# Substitutions in a nanobody against phage tail protein E

The target is phage tail protein E from Arsenophonus.

Target sequence: MKKTSNILTINLEEPISRGETPISQVTLRKPQVGDLRGVQLSPLMQMDIDAMIKVLPRIMTSSLNEQEMRQMSPGDFFNLANELGLFLLPKSVTADFPTP

Starting nanobody, numbered sequentially along the chain: EVQLQASGGGFVQPGGSLRLSCAASGAIFGVVIMGWFRQAPGKEREFVSAISASNSDIHYYADSVKGRFTISRDNSKNTVYLQMNSLRAEDTATYYCAWLSLLSLPNVERYWGQGTQVTVSS

Here is the predicted structure of the unmutated complex.
């Protein structure tokens, strides 16, 4: 099981408009503590939507702005939030499952 | 309590193929990853393969099975599959499926299936 250079690609079921080229994929990298600056721990641990909206763009290789984040379908948003949640779980909690 | 149902094991000669299936007996909320583990007698359980619940293009394989095993899922049937090709004697084991759901950090629930026996022998 490999953990190096994990960039997760998430397909959006409902692409987001950006000029002439819609965004149909989002890529996420593993976060570091610096990516969590300004976000309170308790809302983040509760997977609060506002906390996730702040963190997710910081770990995207091609960041979405706030308006684009807020236009995302709820299903696509929850998929991204769940992947961020996996990144934040301690390895002892995930046991032998690979984490991104 | 929801349980996973693994099936598809059997006896097969070296070089043969089997397809394992794993289905949940009811609804599981918040699933984030689904996968397979195996355990041979007298050995520790080891990871085999996993697939993301949010993106089926995201999948993982233990080095020992890469290129021979393929994990997939069918969203309409809430079922995960493991296609095992080019089977070898060292693949003989009880195979277990496992799903992980994330409710809040760090609260997860892990679901395990009954094992299904795979025996590779001449």
């Amino acid at each position: 099981m490999k953990k190096t250079s994990n960039i997760l690609t998430i397909n959006l079921e409902e692409p987001i408009s950006r000029g002439e080229t819609p965004i149909s994929q989002v890529t996420l990298r593993k976060p570091q503590v610096g990516d969590l600056r300004g976000v309170q721990l308790s809302p983040l641990m509760q997977m609060d939507i506002d906390a996730m909206i702040k963190v997710l763009p910081r770990i995207m290789t091609s960041s979405l702005n706030e308006q684009e984040m807020r236009q995302m379908s709820p299903g696509d948003f929850f998929n991204l939030a769940n992947e961020l949640g996996l990144f934040l779980l301690p390895k002892s909690v995930t046991a032998d499952f690979p984490t991104p | 309590e929801v349980q996973l149902q693994a099936s598809g094991g059997g006896f097969v000669q070296p070089g043969g193929s089997l397809r394992l299936s794993c289905a949940a007996s009811g609804a599981i909320f918040g699933v984030v990853i689904m996968g397979w583990f195996r355990q041979a007698p007298g050995k520790e359980r080891e990871f085999v393969s996993a697939i993301s619940a949010s993106n089926s293009d995201i999948h993982y394989y233990a080095d020992s099975v890469k290129g021979r095993f393929t994990i997939s899922r069918d969203n309409s049937k809430n079922t995960v599959y493991l296609q095992m090709n080019s089977l070898r004697a060292e693949d003989t084991a009880t195979y277990y499926c496992a799903w992980l759901s994330l409710l809040s950090l760090p609260n997860v629930e892990r679901y395990w299936g009954q094992g299904t026996q795979v025996t590779v022998s001449s």

All structures and binding effects here are model predictions, so experiments might show something different.

## Round 1: G30→N

If the binder carries G30→N, does its predicted binding get stronger?

Prediction: Yes, it gets stronger. The starting design has no reliable placement on the target, whereas N30 in CDR1 hydrogen-bonds to target N82. That bond may help, or replacing a flexible glycine may steady the loop. This variant becomes the current lead.

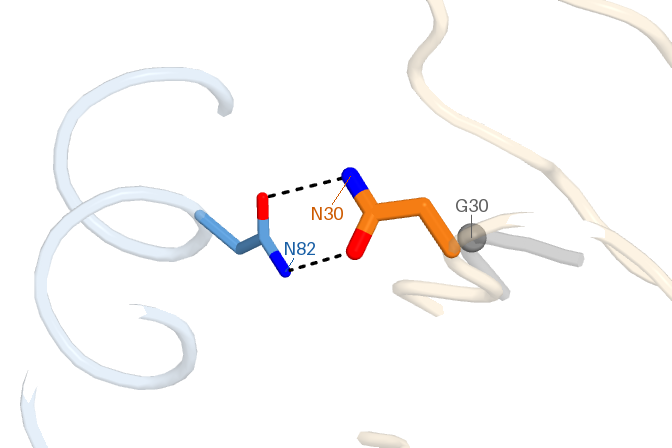
G30→N beside target N82, with the old residue in gray, the new one in orange and the target in blue. Here and below, any dashes link polar atoms that lie close in one sampled model; only those that persist from model to model count as bonds in the text.

## Round 2: A50→T

How does A50→T affect the computed affinity?

Prediction: Affinity increases. In CDR2, T50 keeps alanine's contact with target F97 and adds a hydrogen bond to the target's P98 backbone, which plausibly anchors the target's C-terminal tail. New packing appears against target E83, T99 and P100, although binder N30 loses its hydrogen bond. T50 is carried forward.

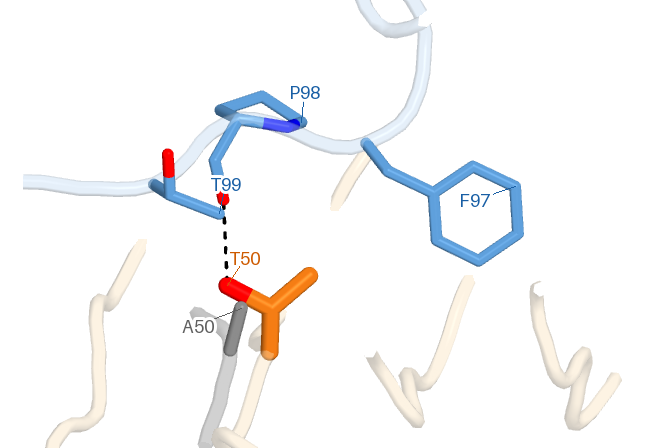
A50→T with target F97, P98 and T99.

## Round 3: S52→R/L102→I

Is modelled binding increased, decreased or unchanged by S52→R/L102→I?

Prediction: Greatly increased. Where S52 in CDR2 only hydrogen-bonds to target E83, the long, positive R52 forms a salt bridge with it, lies against E83 and L86, and hydrogen-bonds to T99 and the P100 backbone. In CDR3, I102 keeps leucine's contacts with target G85 and L89 but not M47. Arginine's new bonds offer an explanation, though this round cannot separate the substitutions. Both join the current lead.

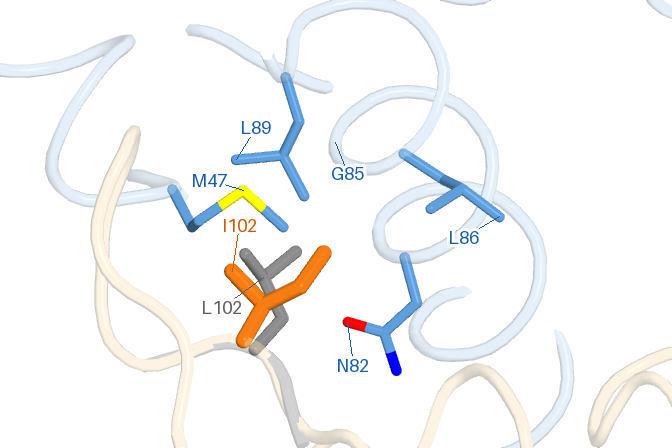
L102→I among target M47, G85, L86 and L89.

## Round 4: L105→F

Is the L105→F variant expected to keep, gain or lose binding?

Prediction: It is likely to lose binding. L105 in CDR3 nestles among target M45, M47, G85, L88 and L89. Phenylalanine preserves the backbone hydrogen bond with M45 but loses M47 and G85, suggesting that a flat ring fits this hydrophobic patch less well. L105 stays.

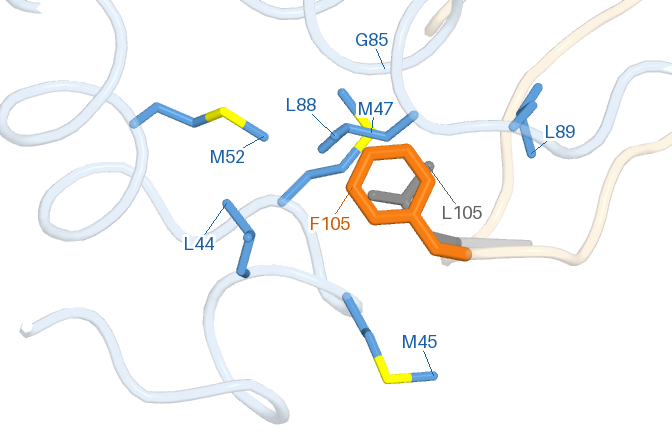
L105→F among target M45, M47, G85, L88 and L89.

## Round 5: T50→M

Gain, loss or no change in predicted binding from T50→M?

Prediction: A large loss. Methionine still meets target F97 but, lacking a hydroxyl, gives up the hydrogen bond to P98, along with the packing there. Binder I33 and R52 also lose their links to the target's last two residues, so the whole tail probably loosens. T50 stays.

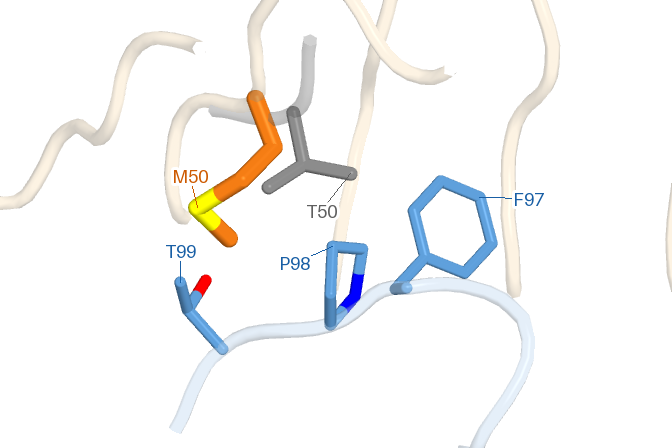
T50→M beside target F97, P98 and T99.

## Round 6: T50→A/P106→A

Would T50→A/P106→A strengthen the modelled binding?

Prediction: No, it weakens sharply instead. A50 retains target F97 but neither touches nor bonds to P98. In CDR3, P106 rests on target P90, while A106 only grazes M45. Round 2 suggests that removing threonine is part of the cost, but proline's share is unknown. Neither substitution is kept.

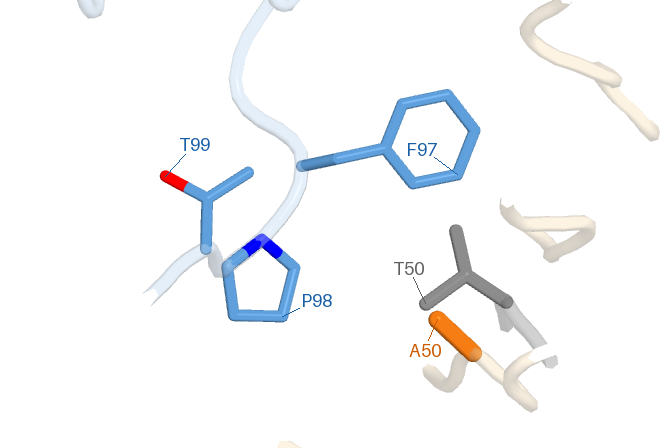
T50→A with target F97, P98 and T99.

## Round 7: R52→F/R110→N

What does R52→F/R110→N do to the predicted affinity?

Prediction: Affinity falls steeply. F52 lies against target L8 and L86 but cannot supply arginine's salt bridge or hydrogen bonds. In CDR3, R110 pairs with target D96, bonds to the V93 backbone and contacts F97, whereas N110 only brushes D96 and F97. The binder shifts, and its T50 loses the bond to target P98. Either substitution could contribute, and both are dropped.

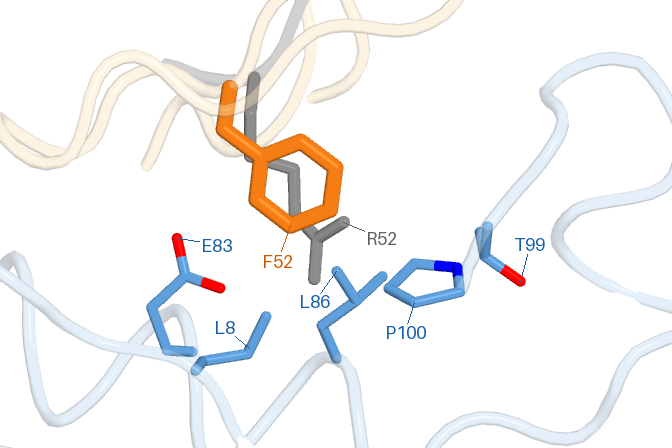
R52→F among target L8, E83, L86, T99 and P100.

## Round 8: A98→I

Does A98→I leave computed binding increased, decreased or unchanged?

Prediction: Decreased. Both side chains at this CDR3 position contact target F97, but with isoleucine, binder T50 loses its hold on target P98 and binder I33 parts from T99. The extra bulk may nudge the tail out of place. The current lead keeps A98.

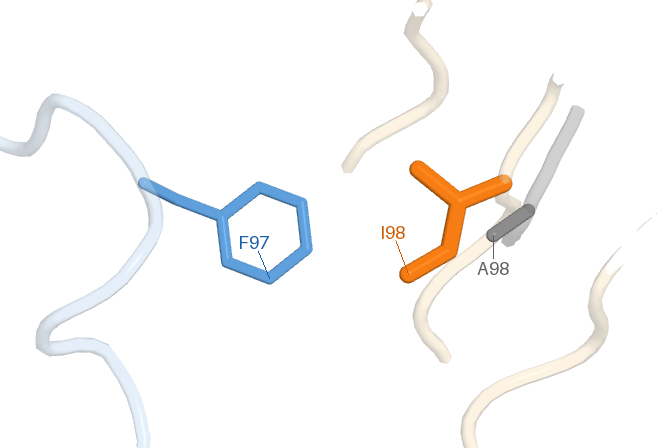
A98→I against target F97.

## Round 9: N30→S

Should the N30→S variant be expected to keep, gain or lose binding?

Prediction: It is likely to keep it. In the current lead, N30 rests against target N82, which the shorter serine hardly reaches. That contact therefore seems dispensable, and the benefit in round 1 may owe more to replacing glycine. N30 stays.

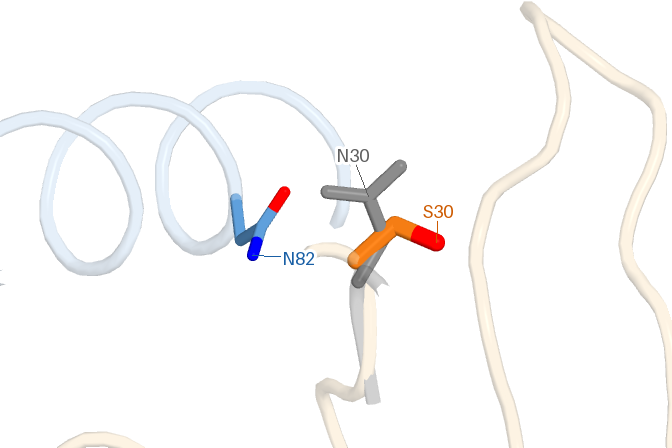
N30→S beside target N82.

## Round 10: R110→E

Gain, loss or no change in modelled binding from R110→E?

Prediction: No real change. Glutamate keeps the contact with target F97, but loses the bond to V93 and puts a negative charge near D96 in place of a salt bridge. The contacts do not explain this tolerance, which points to R52→F as the likelier cause of the loss in round 7. R110 stays.

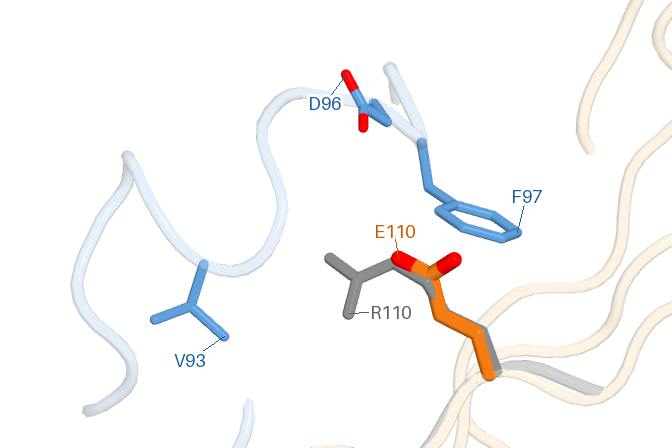
R110→E with target V93, D96 and F97.

## Round 11: V32→Q

If the binder carries V32→Q, is it predicted to bind more tightly?

Prediction: No, binding weakens. V32 in CDR1 sits against target N82 and L86, and glutamine keeps both while adding a hydrogen bond to N82. The contacts alone do not account for the decline, though placing a polar amide against leucine may be costly. V32 stays.

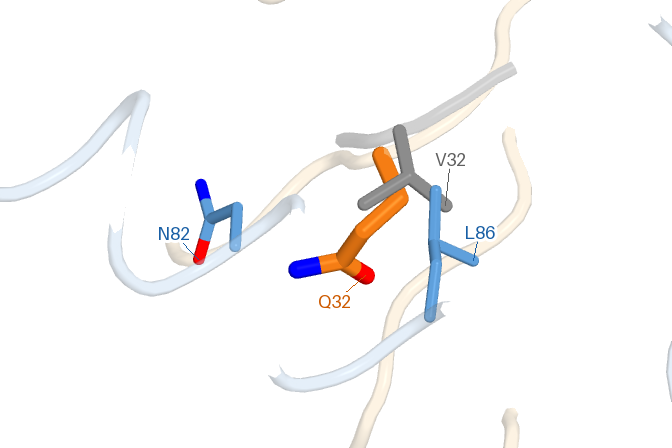
V32→Q beside target N82 and L86.

## Round 12: A98→V

What is the effect of A98→V on computed affinity?

Prediction: Affinity decreases. Valine maintains the contact with target F97, yet the binder loses the same links to target P98 and T99 as with isoleucine. Even a modest branched side chain appears too large here, so A98 remains.

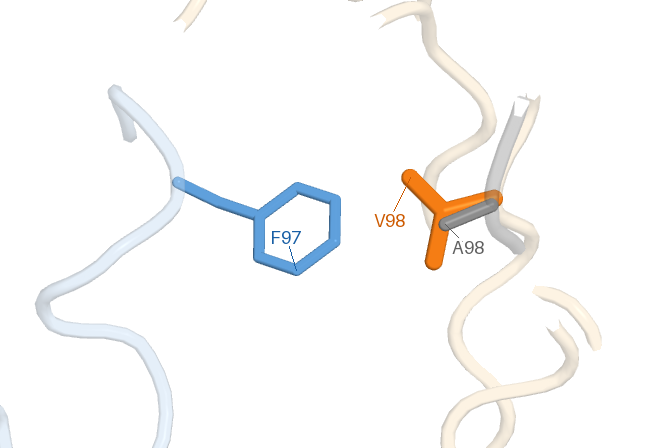
A98→V against target F97.

## Round 13: S54→K

Is predicted binding increased, decreased or unchanged with S54→K?

Prediction: Decreased. S54 in CDR2 touches target N79 and E83 and hydrogen-bonds to the latter. Lysine only skims N79 and forms no salt bridge with E83. One possibility is that a second positive charge is unwelcome so near binder R52. S54 stays.

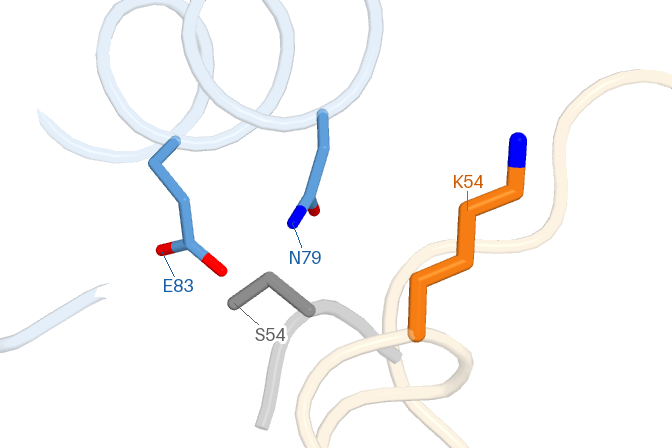
S54→K with target N79 and E83.

## Round 14: T50→R

Is the T50→R variant expected to keep, gain or lose binding?

Prediction: A loss is likely. Arginine meets target F97 but not P98, and binder R52 loses its hydrogen bonds to T99 and P100. Although arginine can donate hydrogen bonds, it is probably too long to stand in for threonine's hydroxyl. T50 stays.

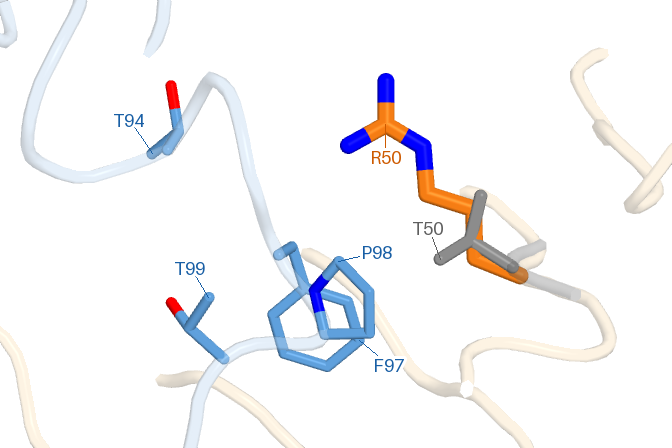
T50→R among target T94, F97, P98 and T99.

## Round 15: S54→R/L100→F

Gain, loss or no change in computed binding from S54→R/L100→F?

Prediction: Loss. R54 touches target N79 and makes a backbone hydrogen bond with it, but leaves E83. In CDR3, F100 keeps leucine's contact with target F97 and loses T94. Binder V32, I33 and F37 also shed packing, which new hydrogen bonds elsewhere apparently fail to offset. The cost cannot be assigned to either substitution, and neither is kept.

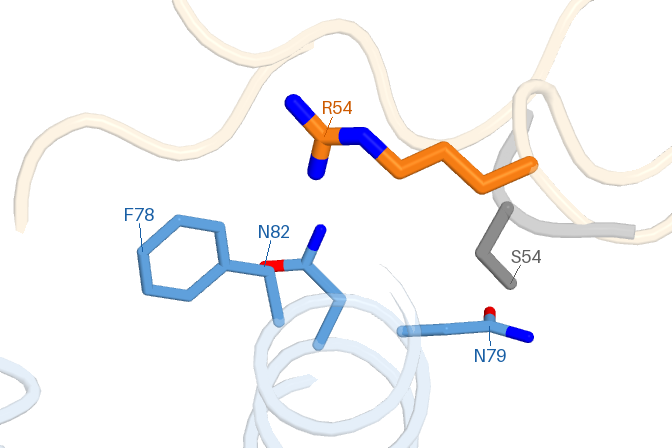
S54→R near target F78, N79 and N82, with the old binder overlaid on the new pose.

## Round 16: S54→L

Would the binder's modelled grip get stronger with S54→L?

Prediction: No, it stays about the same. Leucine gives up serine's hydrogen bond to target E83 and lies against F78 and N79. Hydrophobic contact may compensate, or the bond may matter little. The position seems to accept a larger neutral residue more readily than lysine. S54 stays.

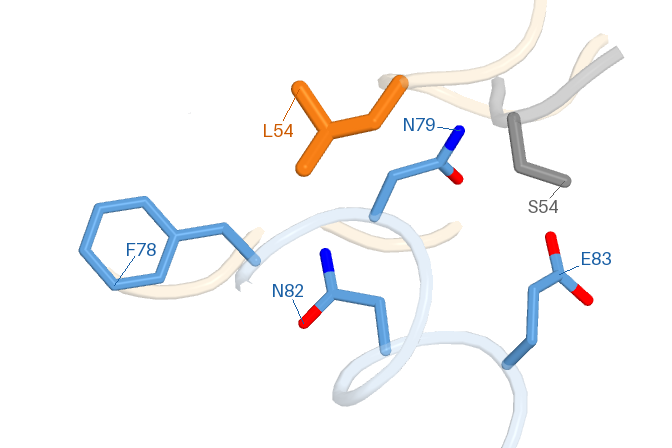
S54→L among target F78, N79, N82 and E83.

## Round 17: N55→R

How does predicted affinity respond to N55→R?

Prediction: There is no discernible effect. Either residue at this CDR2 position hydrogen-bonds to the backbone of target T9. Arginine adds contact with target I10, while packing elsewhere against L8, L86 and P98 disappears, perhaps an even trade. N55 stays.

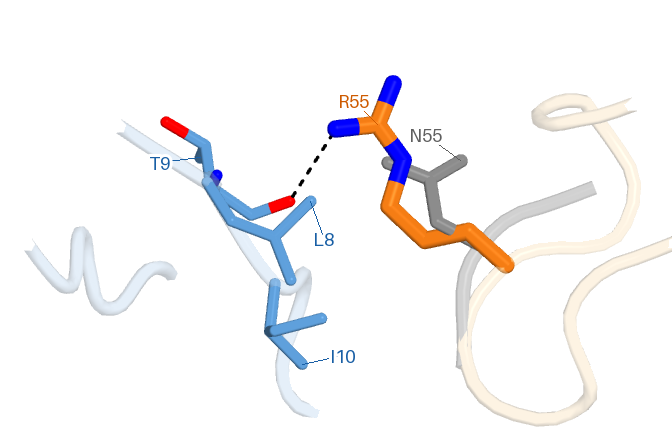
N55→R alongside target L8, T9 and I10.

## Round 18: V31→N/I33→Y

Does V31→N/I33→Y leave modelled binding increased, decreased or unchanged?

Prediction: Decreased. In CDR1, position 31 scarcely reaches target N82 with either residue, and Y33 contacts target L86, F97 and T99 just as isoleucine does. However, binder R52 loses its hydrogen bonds to the tail, and T50 its packing against target P98. The larger ring may crowd this region, but it is not tested alone. Both substitutions are dropped.

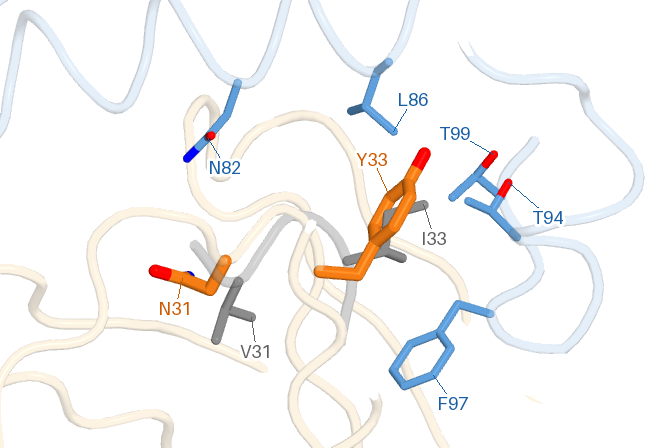
V31→N/I33→Y with target N82, L86, F97 and T99.

## Round 19: T50→I

Is T50→I expected to preserve, raise or lower binding?

Prediction: It is likely to lower it. Isoleucine branches like threonine but is bulkier and has no hydroxyl. It makes only glancing contact with target F97, P98 and T99, and the tail's hydrogen bonds with binder positions 50 and 52 vanish. Branching alone appears insufficient, and T50 stays.

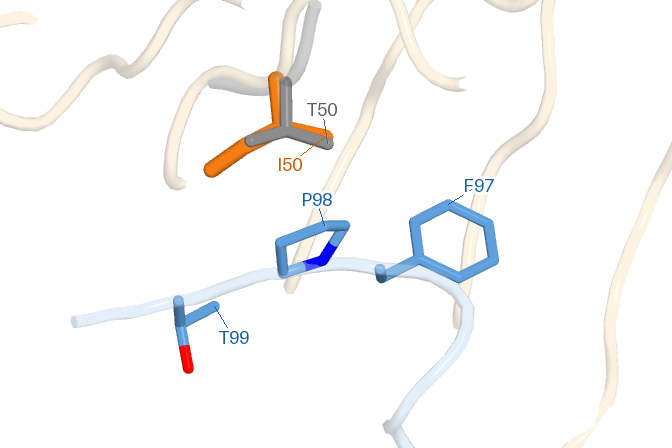
T50→I beside target F97, P98 and T99.

## The final design: G30→N/A50→T/S52→R/L102→I

The best design overall is the lead from round 3. It is predicted to bind far better than the starting nanobody, with moderate confidence in the modelled interface.

Final sequence: EVQLQASGGGFVQPGGSLRLSCAASGAIFNVVIMGWFRQAPGKEREFVSTIRASNSDIHYYADSVKGRFTISRDNSKNTVYLQMNSLRAEDTATYYCAWLSILSLPNVERYWGQGTQVTVSS

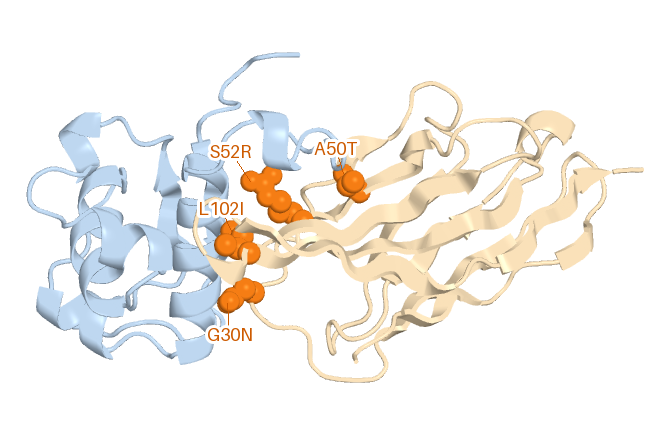
The final complex, with the target in pale blue, the binder in pale orange and the side chains that differ from the start as orange spheres.

## What does this target want from a binder?

Above all, the predictions favor holding the target's tail, from F97 to P100. At binder position 50 they favor threonine, whose short polar side chain can bond to the target's P98 backbone. At 52 they favor arginine, which links target E83 to the end of the tail, though it is only ever changed alongside another residue. Binder I33, F37, L100 and a small A98 gather around target F97.

Along the target's helices, the favored side chains are aliphatic: binder V32 against L86, I102 against G85 and L89, and L105 in the patch around M45. Binder positions 30, 55 and 110 look more forgiving, and 54 accepts serine or leucine.

The predictions disfavor replacing T50, enlarging A98, and placing phenylalanine at 105, glutamine at 32 or lysine at 54. An added hydrogen bond need not improve a design, and a substitution that keeps its own contacts can still lower predicted binding when its neighbors lose their hold on the tail.